# Designing a nanobody against FlgC

Our target is the bacterial flagellar basal body rod protein FlgC: MSEFNLFRLAGSGMDAQRIVLDVTAENIAGADAWTPRGVYRRRVAELSLDDRFGGLVQARVRESAEPVRWRYDPGNPRAERAGVHRGFVALSPVDTVAEMVALLNAERNYEADAAVLGVVKSGITHALDVERP

Our starting nanobody, numbered sequentially rather than by an antibody scheme: QVQLQESGGGLVQAGGSLRLSCAASGIIIGFAVVAWYRQTPGKQRERIAIIANPNLIVYVDSVKGRFTISRDDAKNTMYLQMNSLIPEDTAVYYCNLLNNRGGRNQEFWGRGTQVTVSS

Backbone model:
Amino acid sequence: MSEFNLFRLAGSGMDAQRIVLDVTAENIAGADAWTPRGVYRRRVAELSLDDRFGGLVQARVRESAEPVRWRYDPGNPRAERAGVHRGFVALSPVDTVAEMVALLNAERNYEADAAVLGVVKSGITHALDVERP
Amino acid sequence: QVQLQESGGGLVQAGGSLRLSCAASGIIIGFAVVAWYRQTPGKQRERIAIIANPNLIVYVDSVKGRFTISRDDAKNTMYLQMNSLIPEDTAVYYCNLLNNRGGRNQEFWGRGTQVTVSS
């Protein structure tokens, strides 16, 4: 594996972790939000290694299949007025504490990829300039 | 203070296997980039395997398919499983931890362990 391939792989890893950070932060911000279009649904950033072009980390964002939760709160202005959930308020399936942990992990993974990138970049610079300490 | 202690080196016949271990103290390896390097006399130290996160695990071509880097965060220990060893694998092997917090790299090295592969 050339140092340039590791450089590119680490860079793509950083891009992927930035997407994870953004999605996780959006989940936290949306956990108590309600819109005319409904309760916020949790989003998931799925990371994978794309073997094409010598290997790249890619992120794909999708909406989670987790169902909304229901809380009986008939006095709430957002409570359902009819149907099987009459008197219930729809709640986001987002677990804010779990998202905060995921946010911290994503930040740390980003910093790890940045560390790899920095070491590889210094190694490439040294190889091109054999007199650089 | 950070200390890294390698173990598991020694003399082995070609085709054999060894498992190197690197126990860390004074640092939590789960938040660091872990790597293995090796050095033969008269040559520069070569990075042979690196793991930053589950999606960034890389080997040099000469060891790919034969060596496996791993870590056990509960034991704060990293490993290098070395299979199908050949005499060209003879070197001093070093574990390495790299931590980047706020754009500052901190790098820590073990003392090294000798691996000798006889024909």
């Amino acid at each position: 594996m050339s140092e340039f391939n590791l450089f590119r792989l680490a860079g793509s890893g950083m891009d992927a972790q930035r997407i994870v950070l953004d999605v996780t932060a959006e989940n936290i911000a949306g956990a108590d939000a309600w819109t005319p279009r409904g309760v916020y649904r949790r989003r998931v950033a799925e990371l994978s290694l794309d073997d094409r072009f010598g290997g790249l980390v890619q992120a794909r964002v999708r909406e989670s299949a987790e169902p909304v939760r229901w809380r009986y709160d008939p006095g709430n202005p957002r409570a359902e007025r009819a149907g099987v959930h009459r008197g219930f308020v729809a709640l986001s399936p987002v677990d804010t504490v779990a998202e905060m942990v995921a946010l911290l992990n994503a930040e740390r993974n980003y910093e790890a990829d940045a560390a790899v990138l920095g070491v590889v970049k210094s190694g490439i610079t040294h190889a091109l300039d054999v007199e650089r300490p | 203070q950070v200390q890294l202690q390698e173990s598991g080196g020694g003399l082995v016949q070609a085709g054999g296997s060894l498992r190197l271990s690197c126990a860390a103290s004074g640092i939590i390896i789960g938040f660091a980039v872990v790597a293995w390097y090796r050095q033969t006399p008269g040559k520069q130290r070569e990075r042979i395997a690196i793991i930053a996160n589950p999606n960034l695990i890389v080997y040099v071509d000469s060891v790919k398919g034969r060596f496996t880097i791993s870590r056990d965060d509960a034991k704060n220990t990293m490993y290098l499983q070395m299979n199908s060893l050949i005499p060209e694998d003879t070197a001093v092997y070093y574990c390495n931890l790299l931590n980047n917090r706020g754009g500052r790299n901190q790098e820590f090295w073990g003392r090294g362990t000798q691996v000798t592969v006889s024909s």

Every structure and binding outcome here is a computational estimate, and none has been measured.

## CDR2 and the CDR3 loop

We begin with I50M+N53S+N100S: a probable improvement in predicted binding. In CDR2, the smaller S53 keeps the asparagine's contact with target N109 and its hydrogen bond to target D113, and adds a backbone hydrogen bond to that aspartate. M50, like the isoleucine, lies against target L6 and V116, while S100 in CDR3 sits more loosely against target A115. The added bond may explain the gain, though the replacements arrive together. This design becomes the current lead.

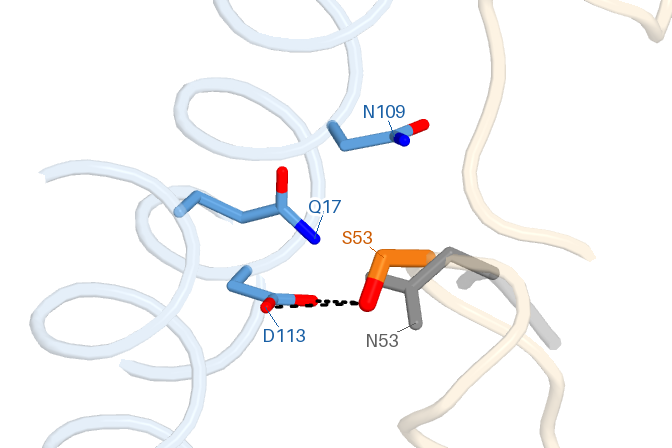
N53S beside target Q17, N109 and D113, with the old side chain gray, the new one orange and the target's residues blue. These views use one predicted model apiece and draw its polar contacts as dashes; only those that persist from model to model count as bonds in the text.

With V58W in place, the binder is predicted to bind far better. In this CDR2 position, valine reaches only target L6, whereas tryptophan spreads across S2, L6 and L9. The binder's framework R47 also gains contact with L6. The broad ring seems well suited to covering these helical leucines, and we carry it forward.

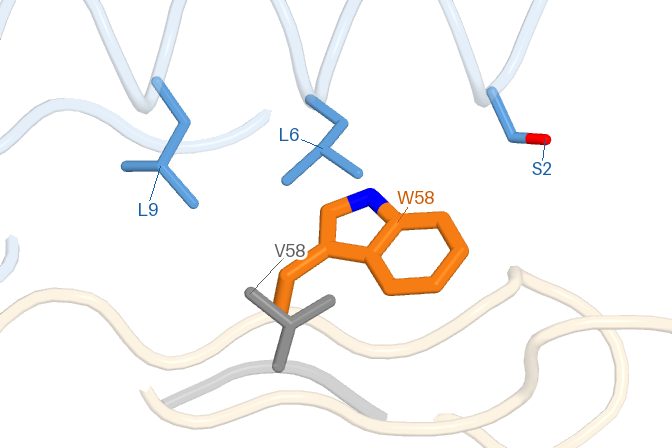
V58W with target S2, L6 and L9.

N99Q has essentially no effect on modelled binding. Neither amide at this CDR3 position makes lasting contact with FlgC, so the extra length presumably has nothing to reach. We keep N99.

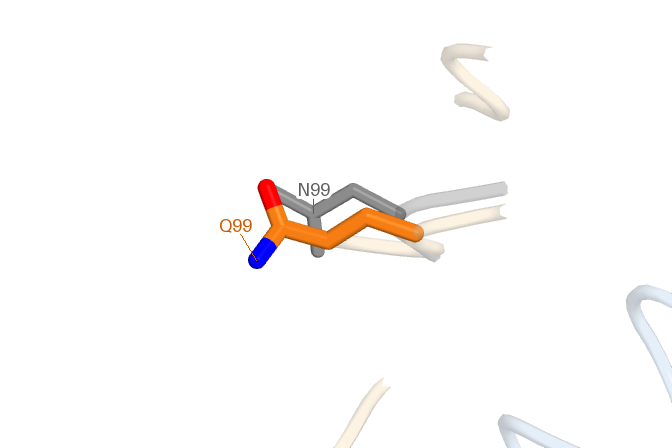
N99Q, with no target residue close enough to draw.

## CDR2 along the target's helices and strands

Now we look at S53R+L56Y+I57Y, and the prediction is sharply reduced binding. In the current lead, S53 bonds to target D113, L56 nestles among target L9, A10, V57 and D113, and I57 only grazes the surface. Larger side chains may crowd the first two sites, but this design cannot be placed reliably, so its contacts are unknown. We set it aside.

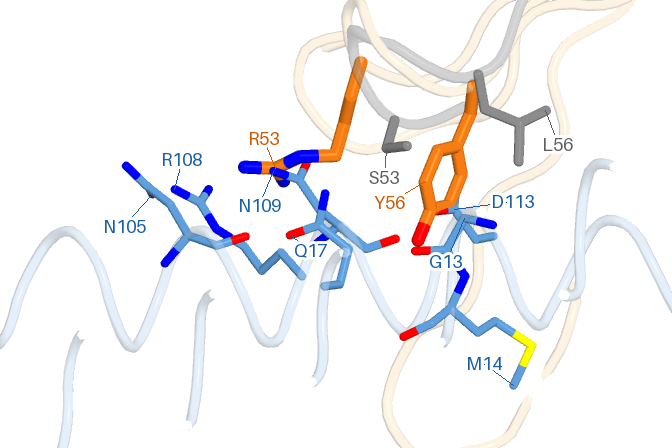
L56Y and S53R laid onto the earlier pose, near target G13, Q17, N109 and D113.

The S53T+N55G+W58K design is expected to bind far less strongly than the current lead, which stays. It alters the binder's partner for target D113, removes the side chain resting on target L47, and puts a charge where tryptophan covers target L6 and L9. Any of these could hurt, and no dependable binding geometry emerges to guide us.

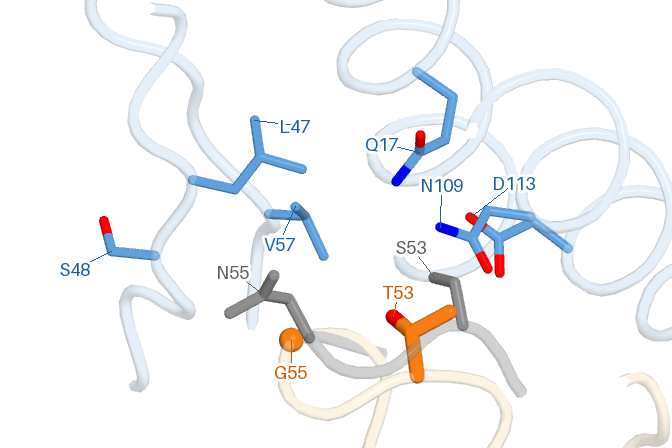
S53T and N55G laid onto the earlier pose, near target L47, S48, N109 and D113.

Next, M50I+N55G: a probable impairment in computed binding. Methionine reaches target L6, V116 and V119, but isoleucine retains only V116. Glycine gives up the contact with target L47 and may loosen the loop. Binder P54 settles against target N109, apparently too little compensation, and we keep neither replacement.

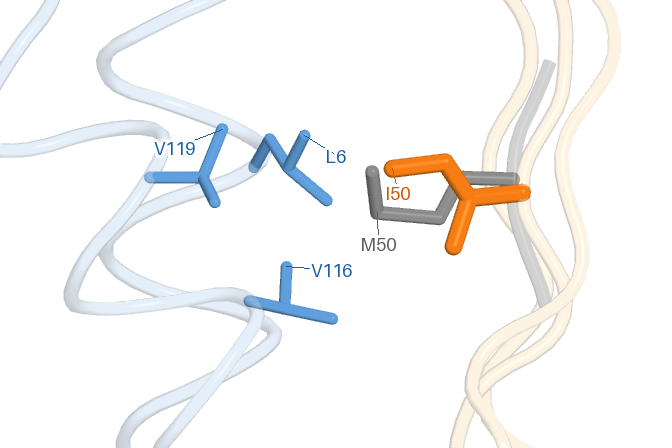
M50I with target L6, V116 and V119.

With P54D+W58F in place, the binder is predicted to bind much worse, and its position on FlgC becomes uncertain. P54 only brushes target N109, but its rigidity may shape CDR2, and phenylalanine offers less surface than tryptophan to target S2, L6 and L9. We cannot separate these effects, and both replacements are dropped.

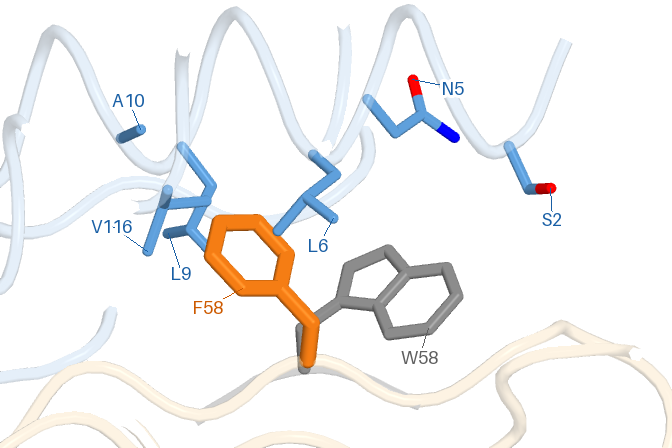
W58F laid onto the earlier pose, near target S2, L6 and L9.

## CDR1 and CDR2

G30K+M50L improves predicted binding. In CDR1, G30 has no lasting contact, while lysine just reaches target R108. L50 only skims target L6 and V116, where methionine sits more firmly. Those local changes hardly explain a gain, so the benefit may be indirect: binder F31 now meets target N109, and W58 hydrogen-bonds to the backbone of target S2. Both replacements join the current lead.

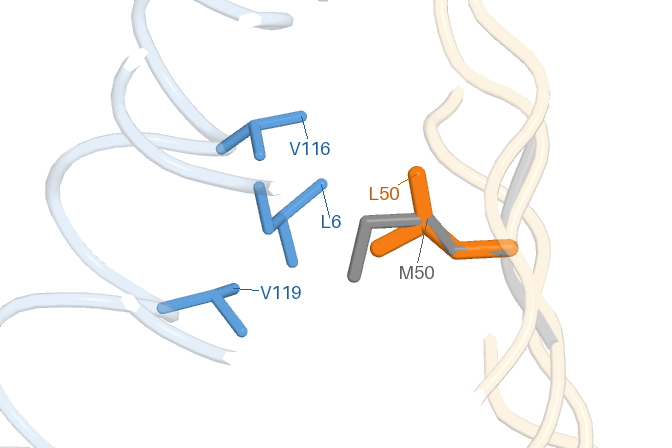
M50L with target L6, V116 and V119.

Turning to F31M+L56P+I57T, the prediction is greatly reduced binding, with no trustworthy placement. The design gives up the aromatic ring lying against target N105, R108 and N109, along with the leucine beside target L9 and A10. Proline also restricts the backbone and could distort CDR2, while threonine replaces a marginal contact. The current lead stands.

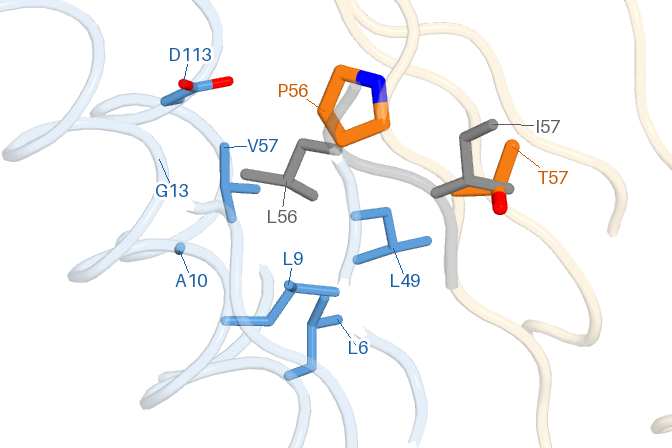
L56P and I57T laid onto the earlier pose, near target L9, A10, L49 and V57.

## CDR2 and CDR3 around the target's D113 helix

The I57F+R101A design is expected to bind less strongly than the current lead. Phenylalanine, like isoleucine, merely grazes target L9 and L49. In CDR3, alanine removes a positive charge close to target R108, but also most of the contact R101 makes with it. Binder L56 loses touch with target A10 as well. The lost packing may outweigh any relief from repulsion, and we keep neither replacement.

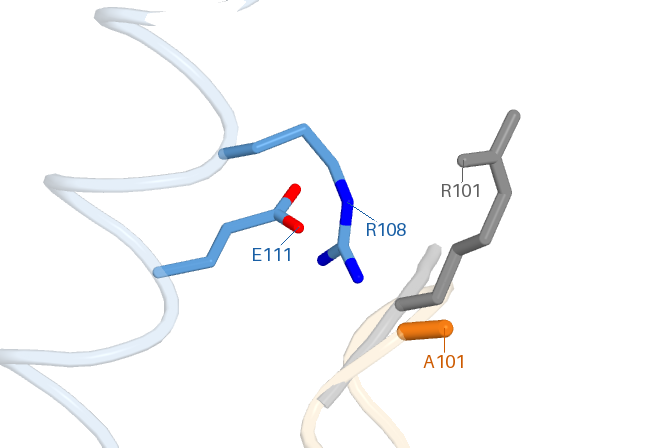
R101A with target R108 and E111.

Then S53T+I57V+G102T: probably an impairment in modelled binding. T53 still touches target N109 but loses the hydrogen bonds to D113. The binder's V57 stays peripheral, and T102 gives up glycine's faint contact with target E111. Binder A52 and W58 also lose contact with target D113 and L9, respectively. The missing bonds are a reasonable suspect, and the current lead stays.

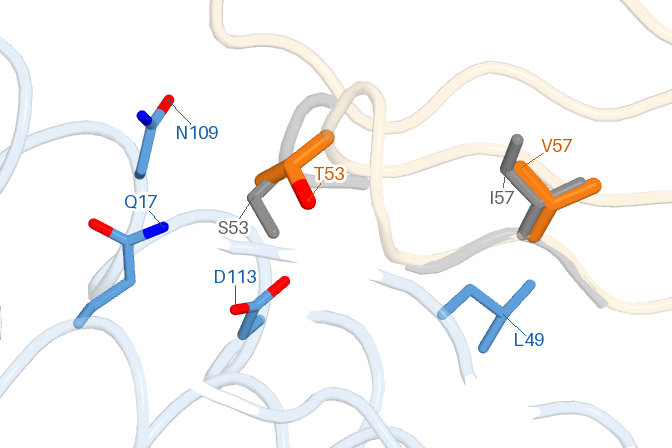
S53T and I57V with target Q17, L49, N109 and D113.

With L56P+Y59H in place, predicted binding is far worse, and the complex has no well-defined arrangement. Binder Y59 has no stable target contact to lose, whereas L56 fits among target L9, A10, V57 and D113. That makes proline the likelier cause, although the tyrosine could support the nanobody's own structure. We discard both replacements.

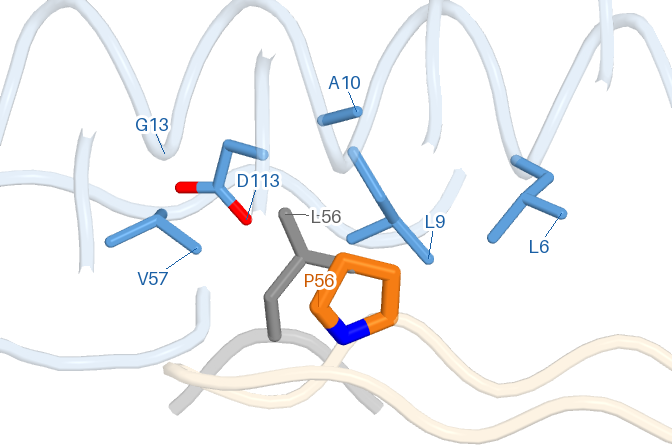
L56P with target L9, A10, V57 and D113.

L50S+L56A+S100G greatly weakens computed binding and is also discarded. Every side chain shrinks, and the resulting contacts cannot be read with confidence. In the current lead, L50 and S100 touch FlgC only lightly, while L56 is closely engaged. Stripping hydrophobic surface from beside target L6, L9 and V116 is a plausible explanation.

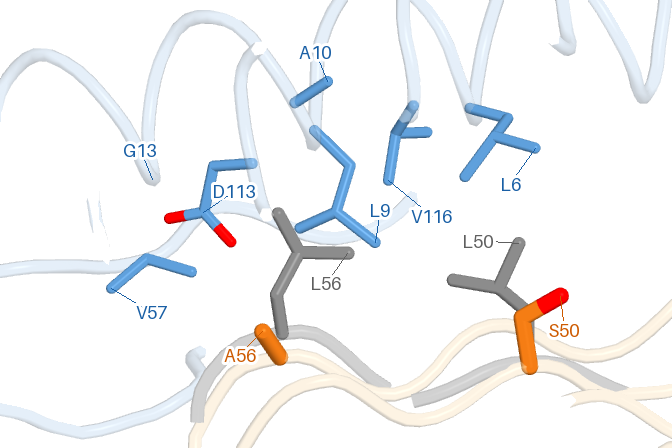
L56A and L50S laid onto the earlier pose, near target L6, L9, A10 and V116.

For G102Q, the predicted call is about the same binding. Where glycine brushes target E111, glutamine brings a backbone hydrogen bond to it. Meanwhile, binder W58 loses its bond to the backbone of target S2, so the two may cancel. We keep G102.

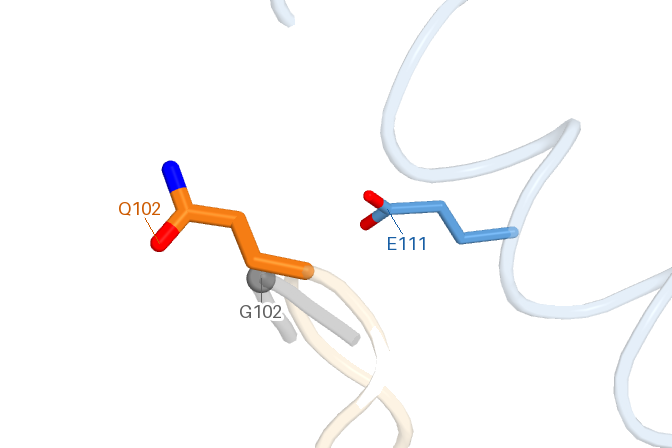
G102Q with target E111.

The A52K+L56E+W58I design is expected to bind far less strongly than the current lead, which again stays. A long lysine replaces the alanine tucked against target A112 and D113. Glutamate brings negative charge to a largely hydrophobic site beside that same aspartate, and isoleucine removes the ring over target L6 and L9. All look unfavorable, but without a reliable pose this remains inference.

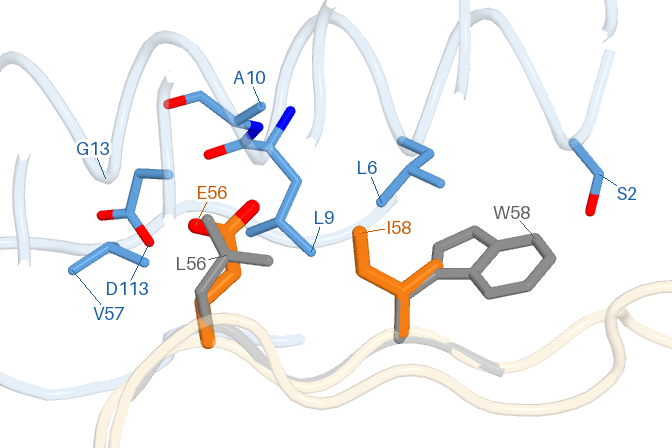
L56E and W58I laid onto the earlier pose, near target S2, L6, L9 and D113.

L98N in CDR3: probably a wash for predicted binding. Leucine rests on target A115, whereas asparagine meets V119, and binder V33 shifts from target A112 to A115. Binder A52 loses its contact with target D113, and W58 its bond to target S2. The interface seems to absorb this rearrangement, and we retain L98.

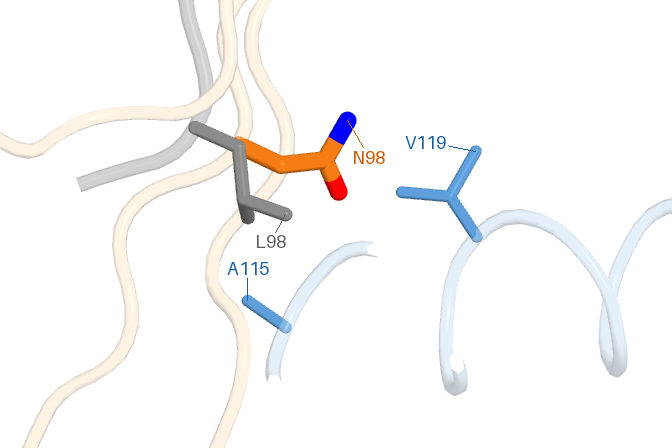
L98N with target A115 and V119.

With S53T alone in place, the binder is predicted to bind worse. Threonine keeps the contact with target N109, but the hydrogen bonds to D113 disappear, as does binder A52's contact with that aspartate. Here the cost belongs to a single replacement. The hydroxyl is still present, so the added methyl group probably disturbs its fit. Serine stays.

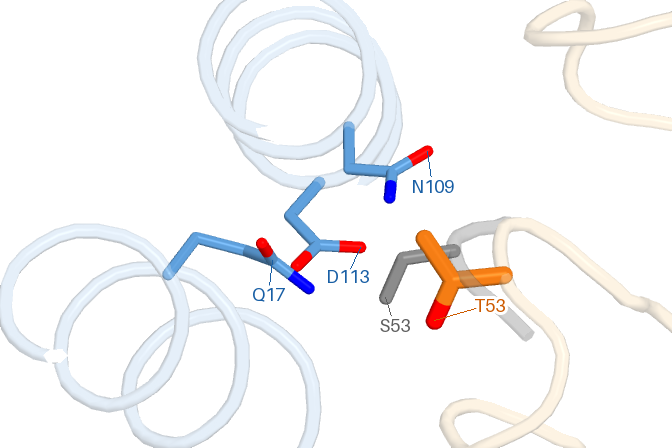
S53T with target Q17, N109 and D113.

## The whole interface

The best design overall carries G30K+I50L+N53S+V58W+N100S. Its interface is confidently modelled, and it is predicted to bind far better than our starting nanobody.

Here is its sequence: QVQLQESGGGLVQAGGSLRLSCAASGIIIKFAVVAWYRQTPGKQRERIALIASPNLIWYVDSVKGRFTISRDDAKNTMYLQMNSLIPEDTAVYYCNLLNSRGGRNQEFWGRGTQVTVSS

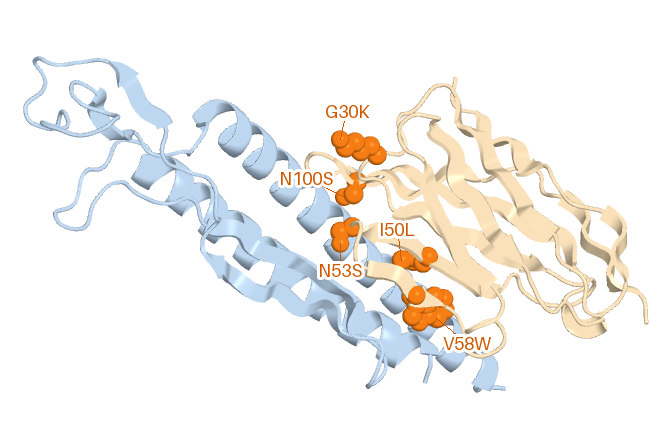
The final complex, with FlgC pale blue, the nanobody pale orange and the side chains that differ from the start as orange spheres.

So what does FlgC want from a binder? The predictions favor an interface built around CDR2. The clearest preferences, each tested alone, are tryptophan at binder position 58 to cover target S2, L6 and L9, and a small, unbranched serine at 53 to hydrogen-bond with target D113. Leucine at 56 also looks important, since every design replacing it fares far worse, though always with other replacements alongside.

Combined replacements more tentatively favor a small A52, a hydrophobic leucine or methionine at 50, N55 against target L47, and both the aromatic F31 and the long R101 against target R108. In the framework, R47 forms a salt bridge with target E3 and Q44 hydrogen-bonds to target H126, but neither is varied. CDR3 positions 98, 99 and 102 tolerate the single replacements tried without benefiting.

The predictions argue against threonine at 53 and, less directly, against glycine at 55, proline at 56, a smaller side chain at 58, or new charges in the closely packed part of CDR2.